# Antibody Fv design against a Salmonella enterica tail fiber assembly protein

Target sequence: MSYHHGMPFDPQNTDVKETDQFGRKYATRYCTGTGQRDVFPSPIHATEAARIKAQEISVAVSQIVIVQTRLLTSPKDTELNKYLEDWRRYLLEMYDINPANAPQQVGLWPKKPTEV

Starting Fv, with heavy chain (HC) and light chain (LC) each numbered sequentially: VH: EVQLVESGGGLVQPGGSLRLSCAASGFTSSSAYMHWVRQSPGKGLEWVARIRLSYGDTRYADSVKGRFTISADTSKNTAYLQMNSLRAEDTAIYYCSRHESNSGPLLTYWGQGTLVTVSS VL: DIQMTQSPILLSASVGDRVTITCRASQDIDFKLAWYQQRTNGSPRLLIYSASYLASGVPSRFSGSRSGTDFTLTISSLQPEDIADYYCQQIDSEPWTFGAGTKVEIK

Here is the predicted structure of the unmutated complex.
């Protein structure tokens, strides 16, 4: 993996997210042959990755309980049942991640569910 | 060292059934996902199904839901794809692939594929 | 489903040329895009993950980039062994869909 000549983050670029879903700042890279700027998820140390995993498991458990409670009054709500399924999937996916093995891939970790 | 080998492909008539196998070797972790991905001249690469080895939960593409079933026997390090009610559009090379639980569905390991032909 | 529109379908270039393949997602997929190479009679091989990270063992002449929902795979100097089909895949949400592919050949 090659990281060359990062440019400072430009807050006026609407295609560049300032942070990822875990609050980590994106990194930048220029291709020296083209001058084209890339924005991508930052590399991460294994200890920070482990902390994010633990945080996200806790978030998922809380959301599952909350959505299950909401379903008590709307048990056939198809959108809410999909939302519950999404959080359960997120929890299992996060639980199986070993952050020590591939900390650079934290940008590929499961996407937090959003309610439709 | 690590290897995925598909088998079970062949010629079958529309409406018929086949069971594909994917034998895995050289892997040291049981917390991975096994996928089936198919490739045809008309549609290119198409994700078909996956199973999480640790919990057995499955997902399917809409085009195969209700007709295909993915399963695994972790004691044999083998995943399966049971294909029922086969149609001509299911004709493809079927690859199995594996990704580790520590990342998104990056299909890092691929077998060599097994051909399924659905034709009268 | 997220559609991945890949172009061109066919790319003819000379050894040493800079080659660019593009893929457009039908909605925001963040950086969750992978690129694969498939040589004749071969299985797909992962080249790029997270839109711009090279997979292990991939030559540095390959690079990936993102601008919004547009993704680019670049080969800075085409080599004869780069003759292959190239596919993008979004890995943001199920079903994890692929682009239609780009065949790269030498003039």
């Amino acid at each position: 993996m090659s990281y060359h000549h990062g440019m400072p983050f430009d807050p006026q670029n609407t295609d560049v997210k300032e942070t990822d879903q875990f609050g980590r700042k994106y990194a930048t890279r220029y291709c020296t042959g083209t001058g084209q700027r890339d924005v991508f998820p930052s590399p991460i140390h294994a200890t920070e990755a482990a902390r994010i995993k633990a945080q996200e498991i806790s978030v998922a458990v809380s959301q599952i309980v909350i959505v299950q409670t909401r379903l008590l009054t709307s048990p056939k709500d198809t959108e809410l049942n999909k939302y519950l399924e999404d959080w359960r999937r997120y929890l299992l996916e996060m639980y199986d991640i070993n952050p020590a093995n591939a900390p650079q891939q934290v940008g590929l970790w499961p996407k937090k569910p959003t309610e439709v | 060292e690590v290897q995925l080998v598909e088998s079970g492909g062949g010629l079958v008539q529309p409406g018929g059934s086949l069971r594909l196998s994917c034998a895995a070797s050289g892997f040291t972790s049981s917390s991975a996902y096994m996928h089936w991905v198919r490739q045809s001249p008309g549609k290119g690469l198409e994700w078909v199904a996956r199973i999480r080895l640790s919990y057995g939960d499955t997902r399917y593409a809409d085009s195969v839901k209700g007709r295909f079933t993915i399963s695994a026997d972790t004691s044999k390090n083998t995943a399966y794809l049971q294909m029922n009610s086969l149609r001509a559009e299911d004709t493809a090379i079927y690859y199995c692939s594996r990704h580790e639980s520590n990342s998104g569905p990056l299909l890092t390991y691929w077998g060599q594929g097994t051909l399924v032909t659905v034709s009268s | 489903d997220i559609q991945m529109t890949q172009s061109p379908i066919l790319l003819s270039a000379s050894v040493g040329d800079r080659v660019t393949i593009t893929c457009r997602a039908s909605q925001d997929i963040d950086f969750k895009l992978a690129w694969y190479q498939q040589r004749t009679n071969g299985s797909p091989r992962l080249l790029i993950y997270s839109a711009s990270y090279l997979a292990s063992g991939v030559p540095s002449r390959f690079s990936g980039s993102r601008s919004g929902t547009d993704f680019t795979l670049t080969i800075s100097s085409l080599q004869p062994e780069d003759i292959a089909d190239y596919y993008c895949q979004q890995i943001d949400s199920e079903p994890w869909t692929f682009g239609a592919g780009t065949k790269v050949e030498i003039k």

All structures and binding outcomes here came from computation, not experiment.

## Around target Leu108

LC Ser50→Trp was predicted to impair binding severely relative to the starting design, the initial reference. This CDR-L2 serine had only grazed target Leu108, and the candidate had no reliable docked structure. The large indole may have found too little room.

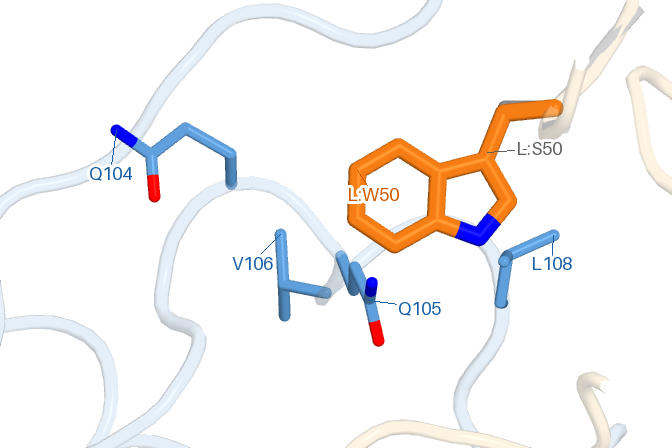
LC Ser50→Trp, overlaid on the reference pose near target Gln104, Gln105, Val106 and Leu108, with the old side chain gray, the new one orange and target residues blue. Each close-up shows one of several predicted models, with close polar atoms joined by dashes; the discussion ignores those that don't recur across predictions.

HC Leu106→Trp, in CDR-H3, was predicted to impair binding greatly. The leucine had rested against target Leu108, a natural pairing of aliphatic side chains. With tryptophan, no dependable pose emerged, suggesting that hydrophobicity could not make up for the wrong size or shape.

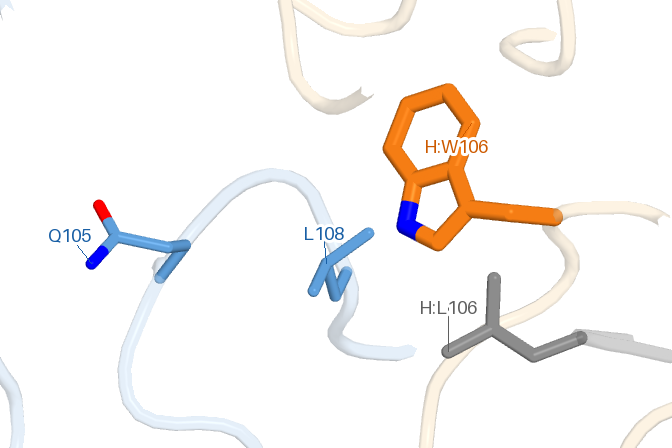
HC Leu106→Trp beside target Gln105 and Leu108.

HC Leu106→Glu was also predicted to impair binding sharply, again leaving the pose uncertain. A carboxylate is a poor partner for target Leu108. Together, these candidates suggested that the position needed a nonpolar side chain of moderate size.

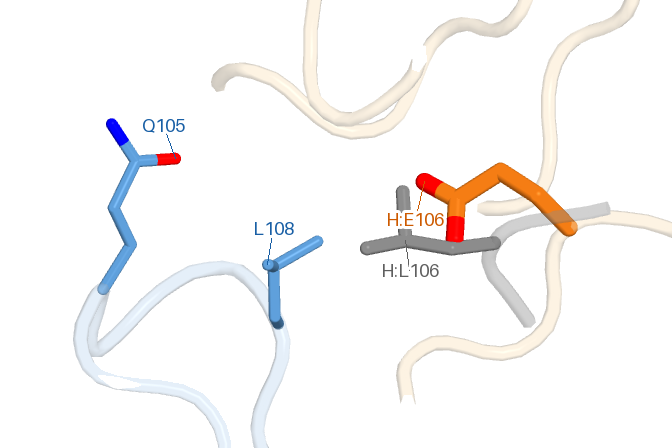
HC Leu106→Glu beside target Gln105 and Leu108.

The framework substitution LC Tyr49→Thr left predicted binding about the same. The tyrosine had lain against target Gln105 and Leu108, whereas threonine made no lasting contact and the pose shifted. The ring's packing appeared dispensable, but the candidate offered no gain and was not kept.

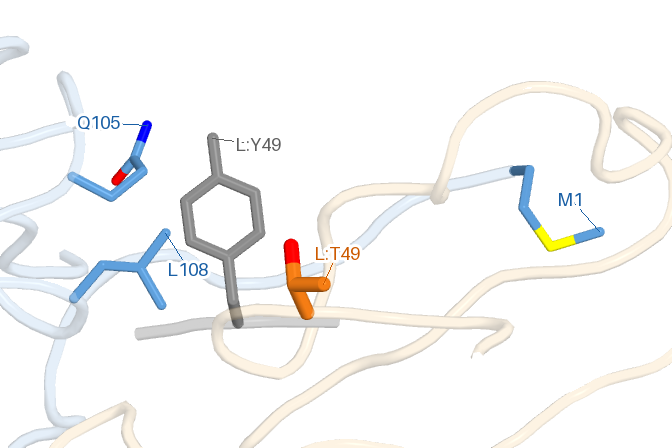
LC Tyr49→Thr near target Met1, Gln105 and Leu108.

HC Pro105→Arg was predicted to improve binding and became the reference. The CDR-H3 proline had made no consistent contact. Arginine formed a salt bridge with target Glu93, packed against Pro110 and made a backbone-to-backbone hydrogen bond with Leu108. Replacing proline supplies a backbone NH as well as a new side chain, and either could have helped. The gains apparently outweighed the nearby positive charge of target Arg89 and the loss of packing between LC Tyr49 and target Gln105 and between LC Ile91 and target Leu108.

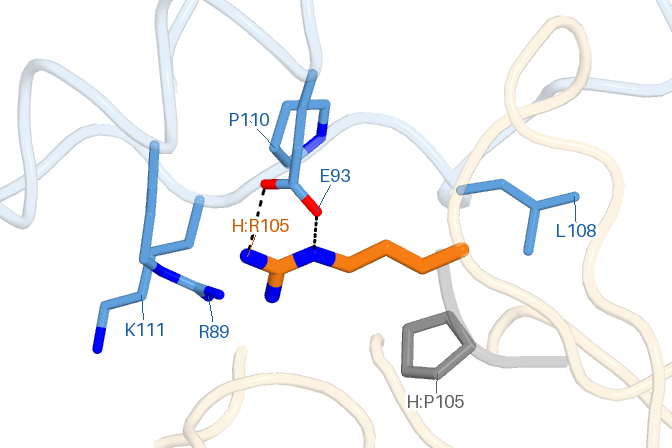
HC Pro105→Arg among target Arg89, Glu93, Leu108, Pro110 and Lys111.

## CDR-L1 and the target helix

LC Asp30→Ser was predicted to impair binding. The CDR-L1 aspartate had formed a salt bridge with target Lys17 and a hydrogen bond with Tyr26, while the neutral serine merely brushed Tyr26. The pose moved, and LC Asp28 also lost its bridge to target Lys17. New contacts, including a salt bridge from LC Arg66 to target Glu18, evidently did not compensate.

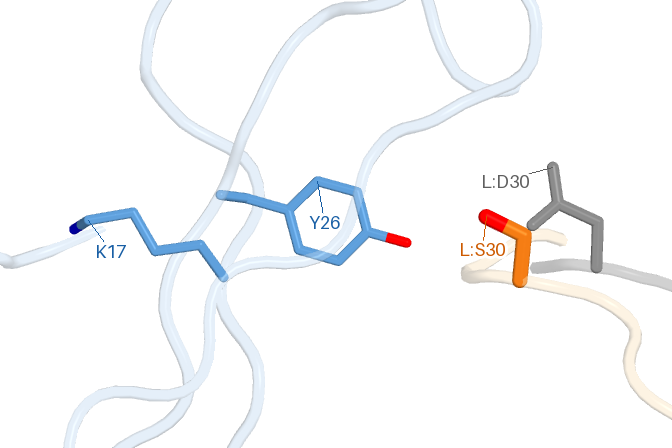
LC Asp30→Ser beside target Lys17 and Tyr26.

Together, HC Arg59→Tyr/LC Asp30→Thr were predicted to impair binding. In CDR-H2, tyrosine replaced a like-charge encounter with packing against target Arg89, a chemically reasonable exchange. The threonine, however, made no stable contact, and both LC salt bridges to target Lys17 disappeared again. This resembled the serine candidate, although the effects of the paired substitutions could not be separated.

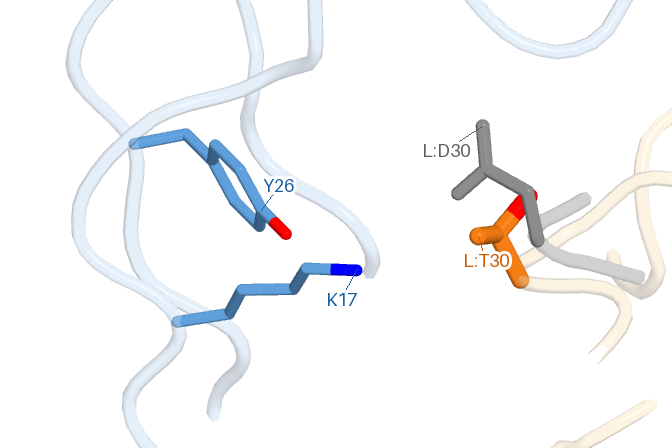
LC Asp30→Thr beside target Lys17 and Tyr26.

For HC Ser101→Ile/LC Glu94→Thr, the prediction was impaired binding. The CDR-H3 serine had sat against target Asp96, but isoleucine only skimmed Pro103. In CDR-L3, threonine gave up the glutamate's salt bridge to target Arg89. HC Arg105 also lost its bonds to target Glu93 and Leu108, while HC Tyr33 and HC Arg52 gained contacts with the helix bearing Glu93. Either substitution could have caused the decline.

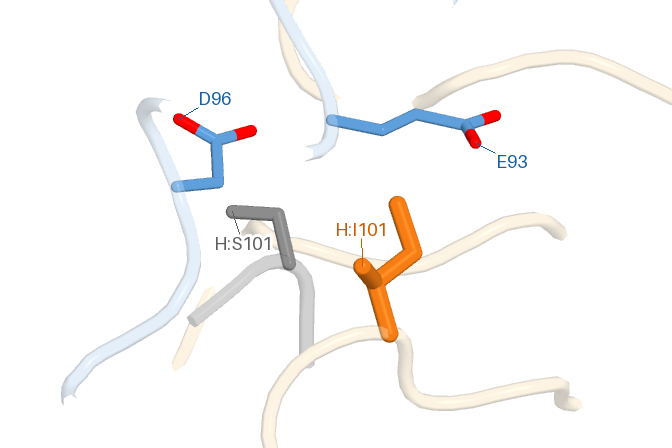
HC Ser101→Ile near target Glu93 and Asp96.

HC Tyr33→Val, in CDR-H1, was predicted to impair binding. The tyrosine had only lightly touched target Glu93 and Asp96, so valine's lack of contact explained little by itself. However, the pose shifted, HC Arg52 took over the salt bridge to target Glu93, and HC Arg105 lost both that bridge and its backbone bond to target Leu108. The ring may have helped position its neighbors.

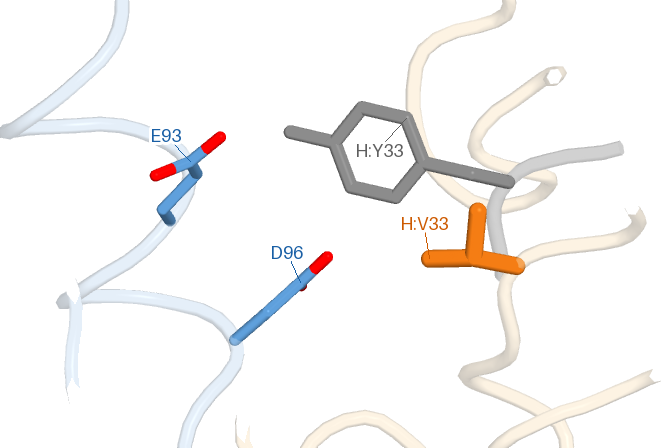
HC Tyr33→Val near target Glu93 and Asp96.

LC Phe31→Tyr was predicted to impair binding. Tyrosine preserved the phenylalanine's packing against target Tyr26, Val39, Phe40 and Pro41, and added a hydrogen bond to the Val39 backbone. LC Tyr49 regained target Gln105, but LC Asp30 lost its salt bridge to target Lys17. Accommodating the hydroxyl may have cost more than its new bond returned.

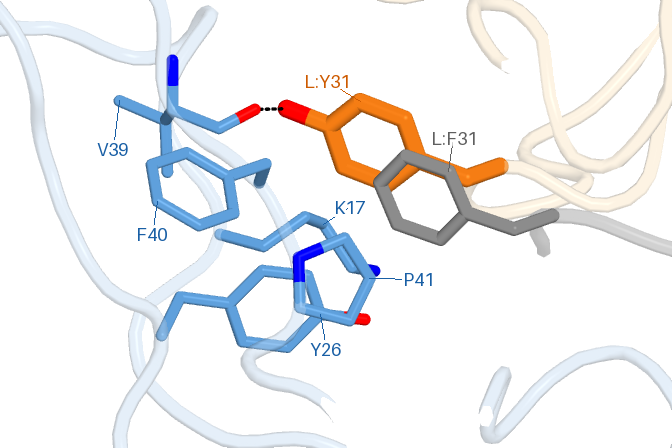
LC Phe31→Tyr among target Lys17, Tyr26, Val39, Phe40 and Pro41.

With LC Phe31→Ile, binding was predicted to be heavily impaired. Isoleucine kept target Pro41 and reached Gly107, but lost Tyr26, Val39 and Phe40. The pose changed, and both LC aspartates lost their bridges to target Lys17. This hydrophobic patch seemed to prefer a flat ring, with the unsubstituted one faring best.

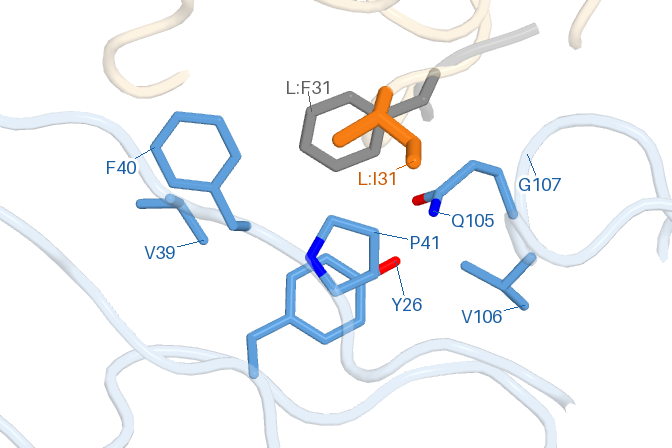
LC Phe31→Ile near target Tyr26, Val39, Phe40, Pro41, Gln105, Val106 and Gly107.

## CDR-H2, CDR-H3 and CDR-L2

HC Arg52→Tyr/LC Ser50→Thr was predicted to improve binding, and both substitutions entered the reference. The CDR-H2 arginine had formed a salt bridge with target Asp96. Tyrosine instead lay along helix residues Arg89, Leu92 and Glu93, hydrogen bonding to Asp96 and to the backbone of Leu92 and Glu93. Its ring and hydroxyl suited a surface that mixed nonpolar and charged groups.

The LC serine had by then been bonding to the backbone of target Val106 and touching Gly107, whereas threonine packed against Gln105, Gly107 and Leu108. In the shifted pose, HC Ser31, HC Tyr33 and HC Ser54 gained helix contacts, while the salt bridges from HC Arg105 to target Glu93 and from LC Asp30 to target Lys17 were lost. This candidate alone could not show which substitution mattered more.

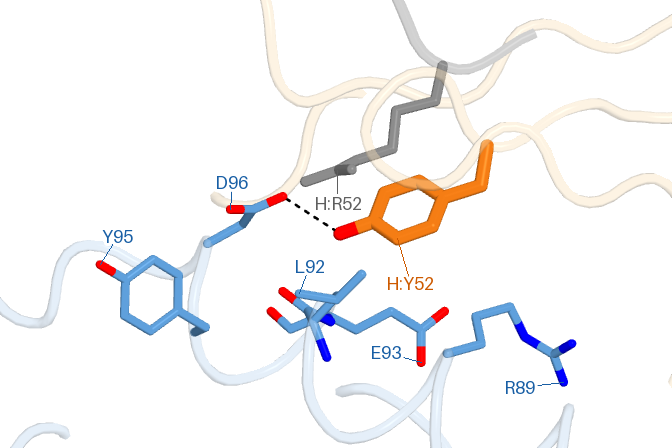
HC Arg52→Tyr beside target Arg89, Leu92, Glu93, Tyr95 and Asp96.

HC Ser101→Arg/HC Leu106→Pro was predicted to impair binding drastically. The original residues had contacted target Asp96 and Leu108, respectively, and the candidate could not be placed reliably. Arginine might have crowded the interface despite the nearby acid, or proline might have distorted CDR-H3.

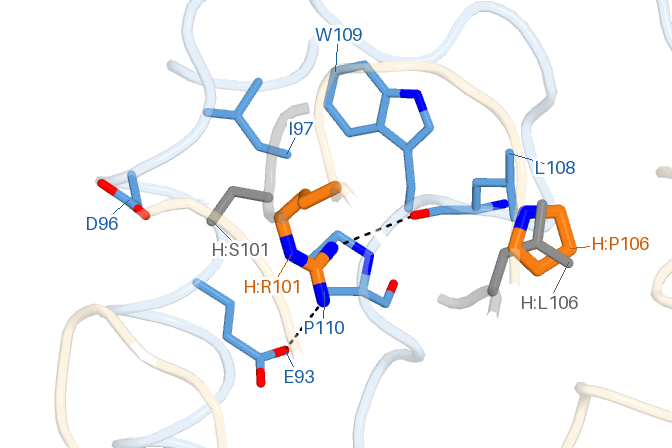
HC Ser101→Arg/HC Leu106→Pro near target Glu93, Asp96, Ile97, Leu108, Trp109 and Pro110.

HC Asp57→Tyr was predicted to improve binding and was carried forward. The CDR-H2 aspartate had packed against target Arg89 and formed a salt bridge with it. Tyrosine gave up the charge pair but spread across Glu85, Arg89 and Leu92. HC Tyr33 gained a hydrogen bond to target Arg89, and HC Tyr55 left that residue and replaced HC Ser54 in bonding to target Asp96. Broader coverage of the helix was probably worth more than the salt bridge.

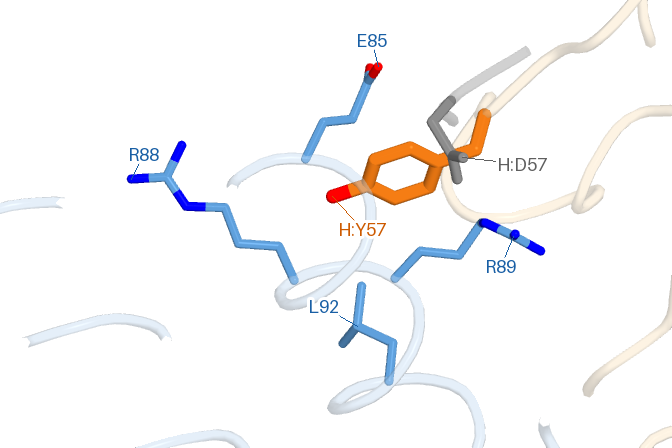
HC Asp57→Tyr beside target Glu85, Arg88, Arg89 and Leu92.

The reversion LC Thr50→Ser made essentially no difference to predicted binding, so threonine stayed. Serine kept target Gln105 but lost the packing against Gly107 and Leu108. The methyl group thus seemed to add little, suggesting that HC Tyr52 had supplied most of the earlier paired gain.

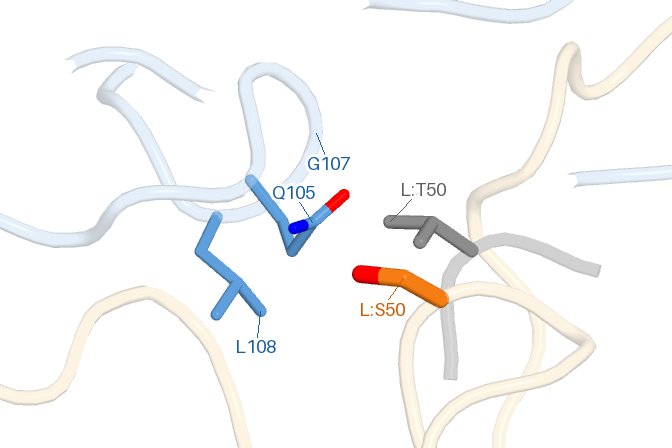
LC Thr50→Ser beside target Gln105, Gly107 and Leu108.

## The interface as a whole

The best design carried HC Arg52→Tyr/HC Asp57→Tyr/HC Pro105→Arg/LC Ser50→Thr. It had a confidently modelled interface and was predicted to bind far better than the starting Fv.

Final sequence: VH: EVQLVESGGGLVQPGGSLRLSCAASGFTSSSAYMHWVRQSPGKGLEWVARIYLSYGYTRYADSVKGRFTISADTSKNTAYLQMNSLRAEDTAIYYCSRHESNSGRLLTYWGQGTLVTVSS VL: DIQMTQSPILLSASVGDRVTITCRASQDIDFKLAWYQQRTNGSPRLLIYTASYLASGVPSRFSGSRSGTDFTLTISSLQPEDIADYYCQQIDSEPWTFGAGTKVEIK

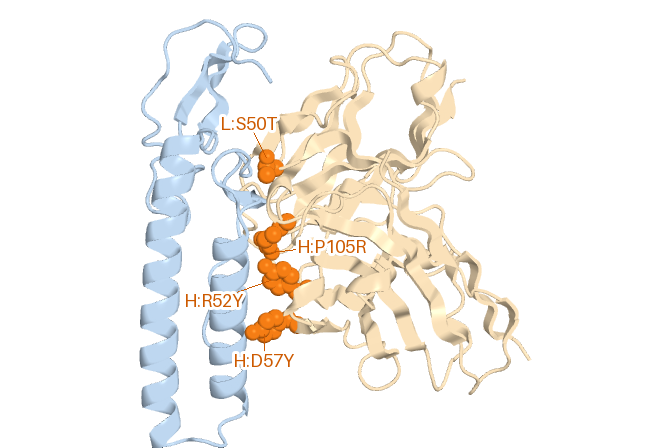
The final complex, with the target pale blue, the binder pale orange and side chains that differ from the start shown as orange spheres.

Along the target helix from Glu85 to Asp96, the predictions favored tyrosines that combined packing with hydrogen bonding: HC Tyr52 and HC Tyr57, supported by HC Tyr33 and HC Tyr55. Around target Leu108, they favored leucine at HC 106, arginine over proline at HC 105, and a small serine or threonine at LC 50. Across the interface, they favored phenylalanine at LC 31 against target Tyr26, Phe40 and Pro41, with LC Asp28 and LC Asp30 near target Lys17. LC Asp92 also paired with target Lys111, though it was never varied.

The predictions argued against tryptophan at LC 50, bulk or negative charge at HC 106, shrinking HC Tyr33, neutralizing LC Asp30, and either tyrosine or isoleucine at LC 31. Overall, they favored wider aromatic coverage of the helix while preserving the close fit at target Leu108 and the patch around Phe40.